Interviewer: The target is a TfoX/Sxy family protein from Azohydromonas: MPTAIPEFIAHTIEQMSALGGVQAKKMFGGWGLFKDGLMFAVVIQDELYFKVDDENLARFESRHLKPFTYEAKGRQVALRYFQAPAETLEDPHAMAEWAANAWACALRNRKPAKPPKAPKATKPPKASAARR

The starting nanobody, numbered sequentially along its chain, is: QVQLVESGGGLVQAGGSLRLSCVVSGSVSSLNMYGWYRQAPGKQRELVAAIFFDGSTNYVDSVKGRFTISKDNAKKTVYLQMNSLKPEDTADYFCNLDDMGGSGLNVWGQGTQVTVSS

Modelled complex:
């Protein structure tokens, strides 16, 4: 059943209009923000977090932005999602830059499956009704 | 290195059922999200179902009540039970992992084809 999108989520997506194609999906006590099927941001307790890897980490650390942390099996574990700078929610130009950065991070960290071995192991046109 | 291998696709008549499996190998943090995505010819890949590390789930409206995502941590396997299949469910189905802790990697499987005949 579709859930009405909270006002904060709707505002956040509106601020991301320059990136475009952002869909919110409810998850683990918050919302995931997706583009083209890849999650690049999360909103937890009305706080926006962007996806981070080693290439963009420095820009978050230089602003003293912190990762979201979660207790798992008695240990604190940090998500690879860091606080968005506060200006992103007030300035669409700032949001455009930071959301695009997070989207680029999501794309960088997408790992396609390794190709299968010889075609005999995968013969969709011959073993079943094939298409394409 | 983390890898996902899907299986369970095939040809089925409308109204039938299939169960897709996604076997996970490698080290994955406990903070993860698995998703089943599908891509029909000429269309963009879309999320069908997701299961999060806390057990919560999300479904696209067109499959609610018909599809169920589940996870068996002991077998390191994610399932998609697909009931009451319709021709519009025909697509390549892909398993995805977002390792939200640890490495932060987003990993895709190679996909498994589901064809629903009328």
């Amino acid at each position: 059943m579709p859930t009405a999108i909270p006002e904060f989520i709707a505002h956040t997506i509106e601020q991301m209009s320059a990136l475009g194609g952002v869909q919110a999906k409810k998850m683990f006590g918050g919302w995931g923000l997706f583009k083209d099927g890849l999650m690049f941001a999360v909103v937890i307790q009305d706080e926006l977090y962007f996806k981070v890897d080693d290439e963009n980490l420095a820009r978050f650390e230089s602003r003293h932005l912190k990762p979201f942390t979660y207790e798992a099996k008695g240990r604190q574990v940090a998500l690879r999602y860091f606080q968005a700078p506060a200006e992103t929610l007030e300035d669409p130009h700032a949001m455009a830059e930071w959301a695009a950065n997070a989207w680029a991070c999501a794309l960088r960290n997408r790992k396609p499956a390794k190709p299968p071995k010889a075609p005999k192991a995968t013969k969709p046109p011959k073993a079943s009704a094939a298409r394409r | 290195q983390v890898q996902l291998v899907e299986s369970g696709g095939g040809l089925v008549q409308a109204g039938g059922s299939l169960r897709l499996s996604c076997v996970v190998s490698g080290s994955v943090s406990s903070l993860n999200m698995y998703g089943w995505y599908r891509q029909a010819p000429g269309k963009q890949r879309e999320l069908v179902a997701a299961i999060f590390f806390d057990g919560s789930t999300n479904y696209v409206d067109s499959v609610k009540g018909r599809f169920t995502i589940s996870k068996d941590n002991a077998k390191k396997t994610v399932y998609l039970q697909m009931n009451s299949l319709k021709p519009e469910d025909t697509a390549d189905y892909f398993c995805n992992l977002d390792d939200m802790g640890g490495s932060g990697l987003n990993v895709w499987g190679q996909g498994t084809q589901v064809t629903v005949s009328s």

Designer: Every structure and outcome here is a model's prediction, untested by experiment.

Interviewer: The first trial makes D54R and M100L in the nanobody. What do the original residues touch?

Designer: Asp54 in CDR2 lies against target Phe28. Met100 in CDR3 contacts target Phe28, Met39, Leu79 and Tyr81, and hydrogen-bonds backbone to backbone with target Arg80. The pair is predicted to impair binding severely, leaving no reliable pose. Branched leucine may fit that hydrophobic patch less well than flexible methionine, though the charge reversal could also be responsible. The starting design remains the template for further mutations.

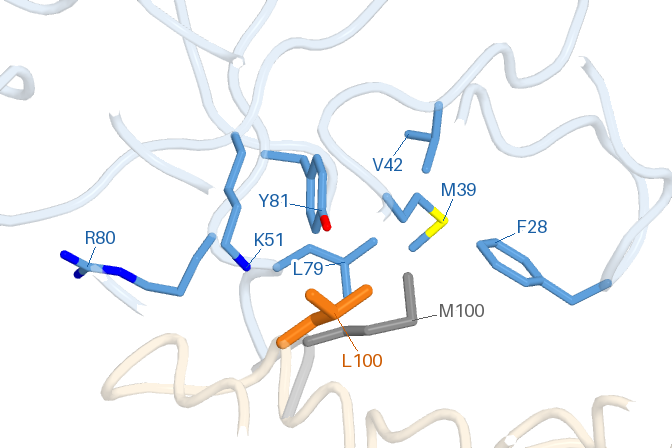
M100L, overlaid on the earlier pose near target Phe28, Met39, Leu79 and Tyr81, with the old side chain gray, the new one orange and target residues blue. Dashes in these pictures mark polar contacts in a single prediction; only those that persist from model to model count as bonds in the text.

Interviewer: What about F52M with N58W, both in CDR2?

Designer: Phe52 rests on target Met27 and Phe28, while Asn58 hydrogen-bonds to the backbone of target Lys26. This variant outperforms the template by far in silico and replaces it. Met52 keeps the same partners, and Trp58 lies against target Lys25 and Met27. Elsewhere, Met33 reaches target Met27 and Gly102's backbone bonds to target Arg80. A broad ring covering methionine and lysine's hydrocarbon stem plausibly outweighs the lost hydrogen bond, but neither mutation is isolated.

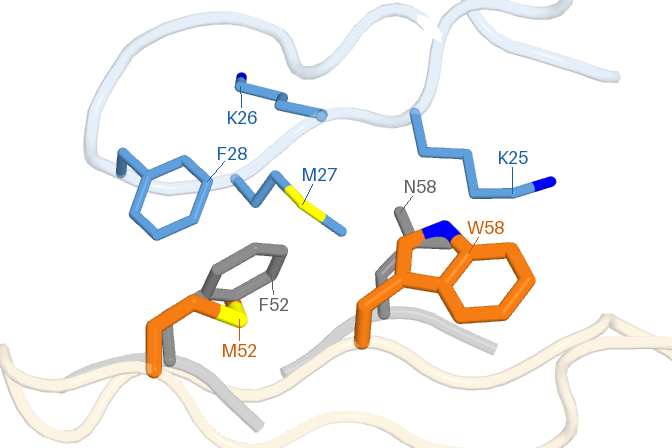
F52M and N58W beside target Lys25, Lys26, Met27 and Phe28.

Interviewer: And L105I with V107Y in CDR3?

Designer: Leu105 sits against target Asn109 and Lys111, and Val107 only grazes that lysine. The pair is predicted to improve binding and is carried forward. Yet Ile105 merely brushes target Asn109, and Tyr107 has no stable partner. The pose shifts: Phe53 gains target Leu79, Asp54 meets target Phe28 and Asp98 hydrogen-bonds to target Tyr81, while Met33 and Met100 lose some packing. The benefit may come from that repositioning.

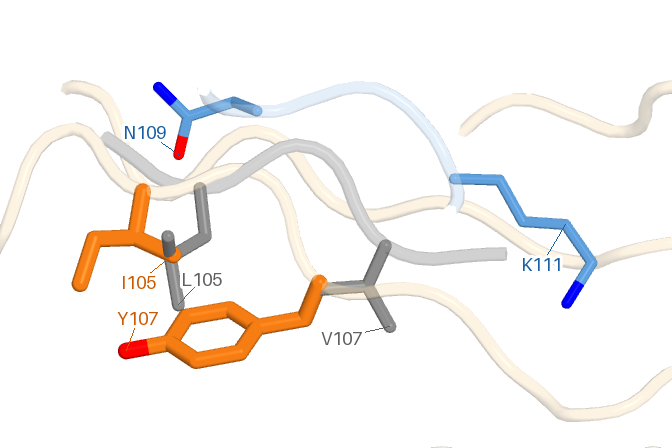
L105I and V107Y near target Asn109 and Lys111.

Interviewer: How does W58K with I105V fare?

Designer: Trp58 covers target Lys25 and Met27, while Ile105 hardly reaches target Asn109. The variant underperforms badly in silico, with no trustworthy pose, so the template stands. Losing the ring and putting a positive charge near a target lysine seems the likelier cause.

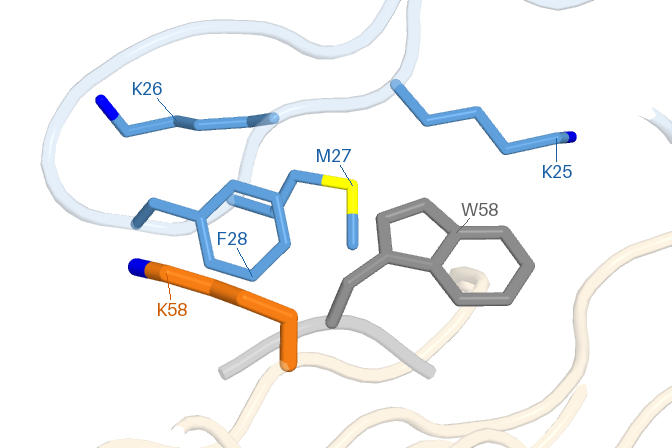
W58K near target Lys25, Lys26, Met27 and Phe28.

Interviewer: Suppose W58D is paired with N106D.

Designer: Trp58 has those same partners, and Asn106 in CDR3 leans on target Asn109. Binding is predicted to be greatly impaired, and no dependable pose emerges. Both charges at 58 now accompany a setback, suggesting that nonpolar surface matters there, although each comes with a second mutation.

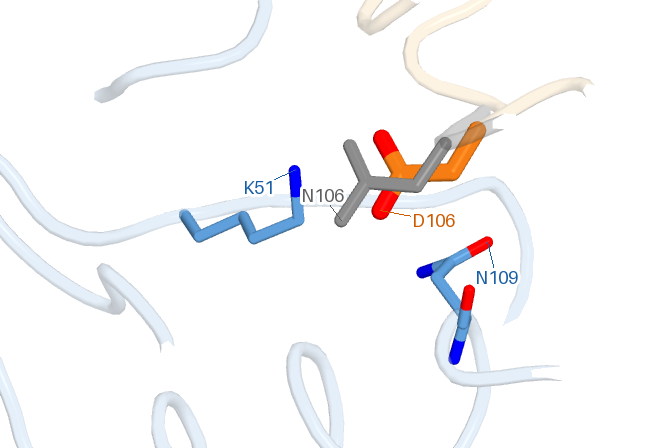
N106D near target Lys51 and Asn109.

Interviewer: What happens with L31F and G104H?

Designer: Leu31 in CDR1 nestles against target Tyr70, Val77 and Leu79. Gly104 in CDR3 hydrogen-bonds through its backbone to target Lys51. In silico this pair heavily underperforms the template and cannot be placed with confidence. Both mutations add bulk, so either could crowd a close fit.

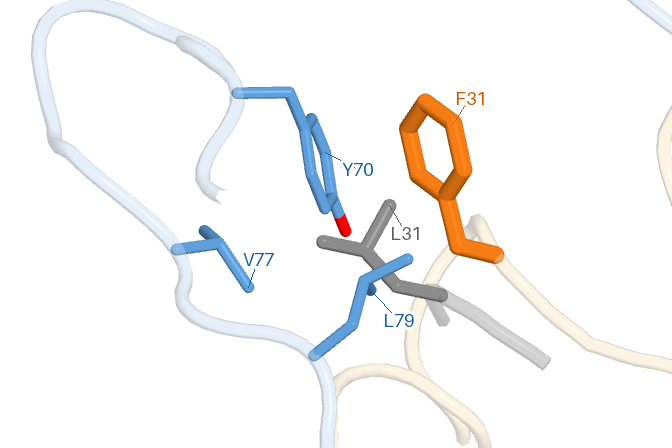
L31F among target Tyr70, Val77 and Leu79.

Interviewer: And G104V with I105G?

Designer: These replace the glycine bonded to target Lys51 and the isoleucine skimming target Asn109. They are predicted to impair binding and are not kept. Val104 contacts target Arg80 and Asn109, but the Lys51 bond is gone, and Gly105 still only skims Asn109. Despite some new packing elsewhere, Asp98 and Gly102 lose their hydrogen bonds to target Tyr81 and Arg80. The loop seems to trade well-placed polar bonds for less useful contact.

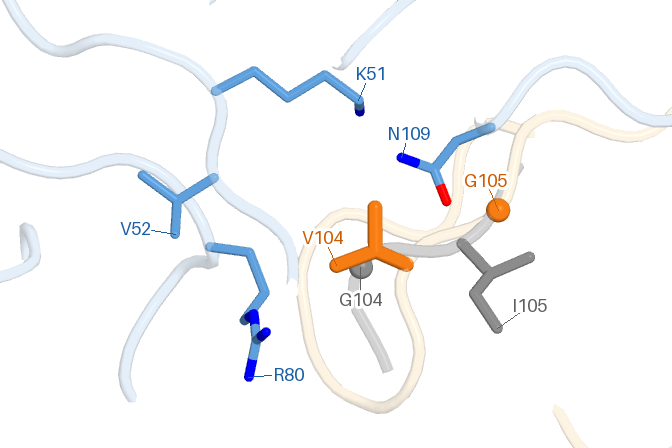
G104V and I105G near target Lys51, Val52, Arg80 and Asn109.

Interviewer: What do S56N and G101D do?

Designer: Ser56 in CDR2 hydrogen-bonds to the backbone of target Phe28. Gly101 in CDR3 lightly touches target Val77, Ala78 and Leu79. The prediction is sharply impaired binding, without a credible pose. Aspartate may suit those nonpolar neighbors poorly, or the longer asparagine may spoil serine's bond.

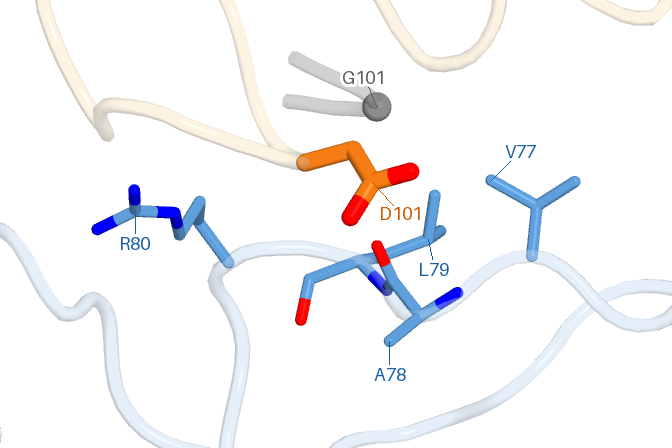
G101D, overlaid on the earlier pose, beside target Val77, Ala78, Leu79 and Arg80.

Interviewer: What about M52F, restoring the starting residue, together with M100F?

Designer: In this template Met52 contacts target Phe28. Met100 contacts target Leu79 and Tyr81 and pairs its backbone with target Arg80. The variant underperforms by a wide margin in silico. Phe52 reaches target Met27 and Phe28, and Phe100 adds target Met39, but its Arg80 bond disappears. The pose shifts, Asp98 loses its bond to target Tyr81, and framework Arg45 approaches the like-charged target Arg110. Rigid rings may add local packing at the expense of the overall fit.

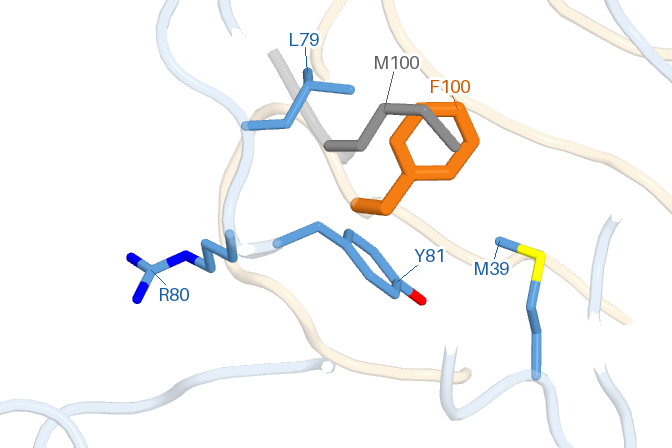
M100F beside target Met39, Leu79, Arg80 and Tyr81.

Interviewer: How about G104R with I105V?

Designer: Gly104 supplies the backbone bond to target Lys51, and Ile105 just brushes target Asn109. A large impairment of binding is predicted, with no settled pose. Arginine probably needs more room than this part of the loop offers, though the valine may contribute.

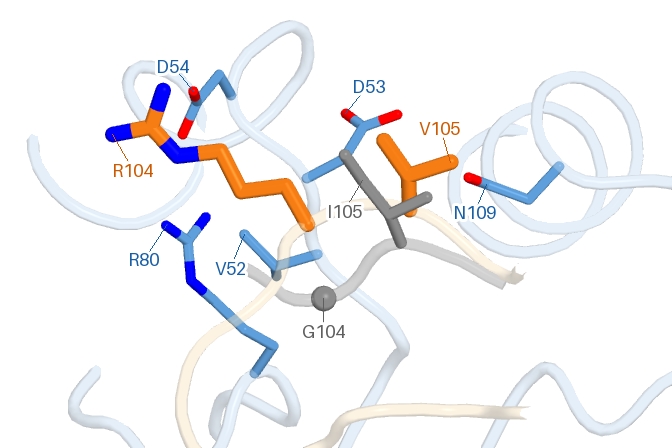
G104R and I105V, overlaid on the earlier pose, near target Asp53, Asp54, Arg80 and Asn109.

Interviewer: And G104F with N106T?

Designer: The same glycine changes, along with the asparagine resting on target Asn109. This design greatly underperforms in silico, and its placement is uncertain. An uncharged ring fares no better than arginine, which points toward size or backbone shape, with threonine's share unknown.

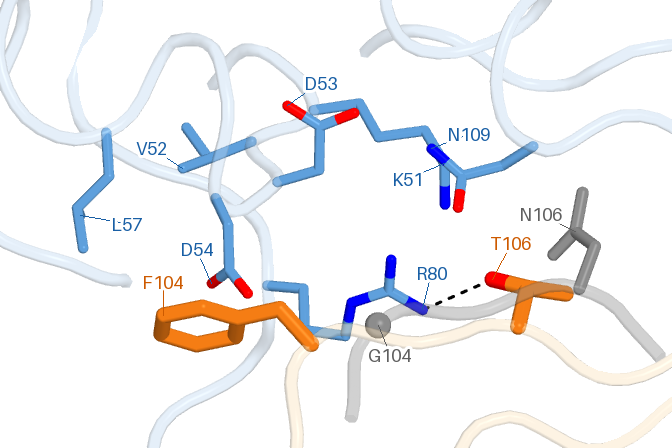
G104F and N106T near target Lys51, Val52, Arg80 and Asn109.

Interviewer: What comes of F53V with G104P?

Designer: Phe53 in CDR2 lies on target Tyr70 and Leu79, and Gly104 bonds to target Lys51. The pair is predicted to impair binding severely and yields no convincing pose. Valine offers less surface, and proline restricts the backbone. Every replacement of Gly104 has come in a losing pair, so its smallness and flexibility probably matter.

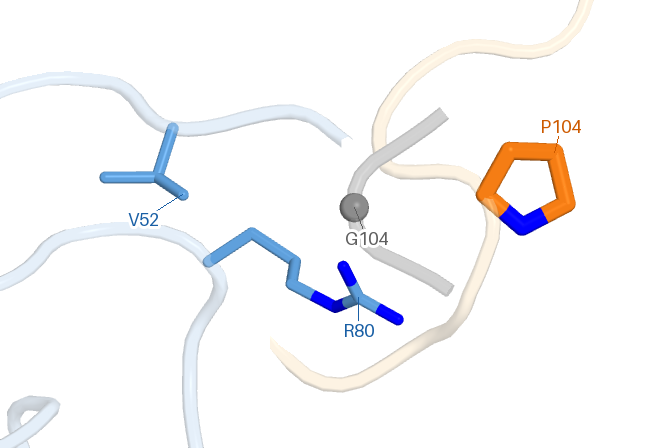
G104P near target Val52 and Arg80.

Interviewer: How do M33F and D98E fare?

Designer: Met33 in CDR1 touches target Met39. Asp98 in CDR3 forms a salt bridge with target Lys51 and a hydrogen bond with target Tyr81. The variant outperforms in silico and becomes the template. Phe33 settles against target Met27 and Phe34, while Glu98 keeps both polar interactions and also packs against target Tyr81. As the pose shifts, Met100 regains target Phe28 and Met39 and Ile105 meets target Lys111, though Trp108 leaves target Leu38. The ring may fill the hydrophobic surface better, and glutamate adds reach with the same charge; either could help.

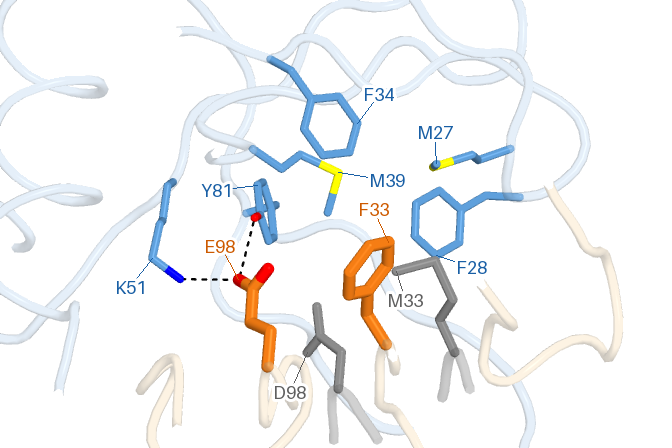
M33F and D98E among target Met27, Phe34, Lys51 and Tyr81.

Interviewer: What about F33L with Y107R?

Designer: Phe33 rests on target Met27 and Phe34, while Tyr107 scarcely touches target Lys111. These mutations are predicted to impair binding greatly, so the template stays. Leu33 contacts target Met39 instead, and Arg107 finds no lasting partner. The pose moves, costing Gly104 its bond to target Lys51 and Met100 its contact with target Phe28. Leucine may be too small, or arginine unwelcome near the target's basic loop.

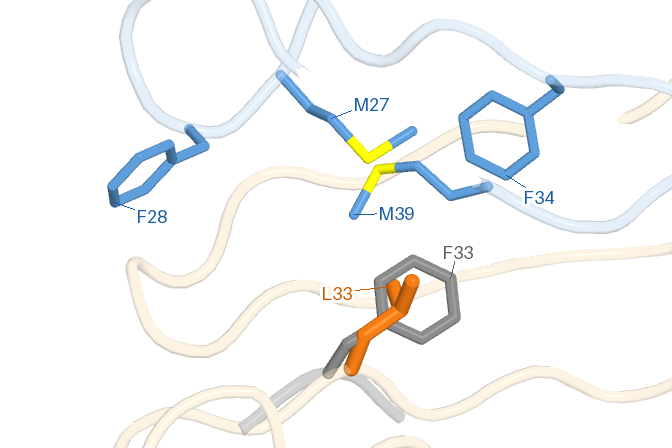
F33L near target Met27, Phe28, Phe34 and Met39.

Interviewer: And S56G with Y107A?

Designer: Ser56 now only grazes target Met27 and Phe28, as Tyr107 does target Lys111. In silico the variant underperforms markedly. Gly56 has no stable contact, and Ala107 still grazes the lysine. Phe53 and Met100 both lose target Phe28, and Phe53 also loses target Leu79. The mutated residues' own contacts explain little; they may support the loops indirectly.

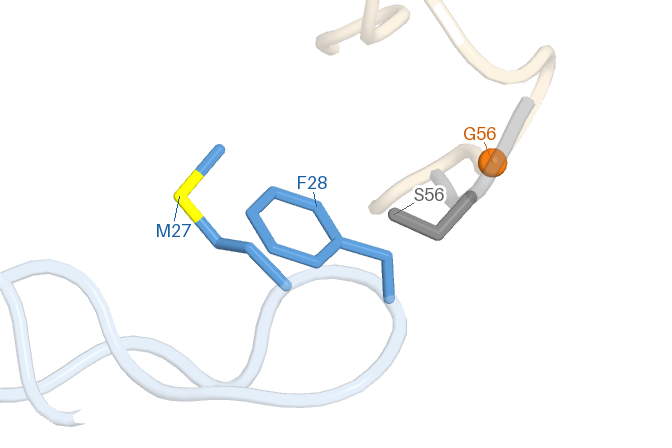
S56G beside target Met27 and Phe28.

Interviewer: What happens with F53L and D54N?

Designer: Phe53 spans target Phe28, Tyr70 and Leu79, while Asp54 lightly touches target Phe28, Gly29 and Tyr70. Binding is predicted to be strongly impaired, and the template is unchanged. Leu53 retains only a glancing contact with target Tyr70, and Asn54 holds none steadily. As with valine, a smaller side chain seems unable to bridge the patch, though losing Asp54 could matter too.

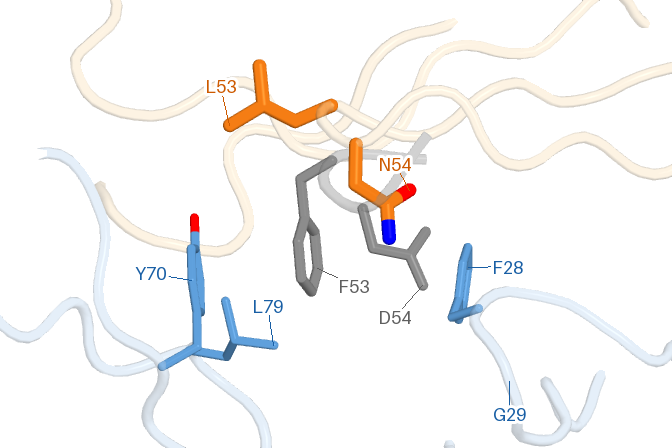
F53L and D54N near target Phe28, Gly29, Tyr70 and Leu79.

Interviewer: Which design is best overall?

Designer: The one carrying M33F, F52M, N58W, D98E, L105I and V107Y, which far outperforms the starting nanobody in silico and has a confidently modelled interface: QVQLVESGGGLVQAGGSLRLSCVVSGSVSSLNFYGWYRQAPGKQRELVAAIMFDGSTWYVDSVKGRFTISKDNAKKTVYLQMNSLKPEDTADYFCNLEDMGGSGINYWGQGTQVTVSS

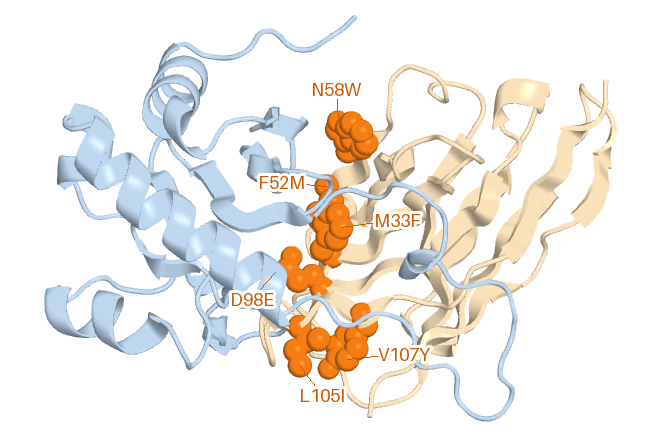
The final complex, with the target pale blue, the binder pale orange and side chains that differ from the start as orange spheres.

Interviewer: So what does this target want from a binder?

Designer: The predictions favor broad hydrophobic coverage, with the caution that every mutation comes paired. That means aromatic rings at binder positions 33, 53 and 58, flexible methionines at 52 and 100, and leucine at 31. Together they cover target Met27, Phe28, Phe34, Met39, Tyr70, Val77, Leu79 and Tyr81, plus the stem of Lys25.

They also favor an acidic side chain at 98, glutamate in the best design, facing target Lys51 and Tyr81. Backbone hydrogen bonds complete the fit: Met100 and Gly102 to target Arg80, Gly104 to target Lys51, and Asn106 and framework Trp108 to the target's Asn109 to Lys111 stretch. Framework Tyr37 and Leu47 add contacts around target Gly37, Lys25 and Phe34.

The predictions argue against replacing Gly104, putting charge at 58 or 101, shrinking the rings at 33 and 53, or swapping Met100 for leucine or phenylalanine. They also favor keeping Ser56 and Tyr107, which may shape the fit despite hardly touching the target.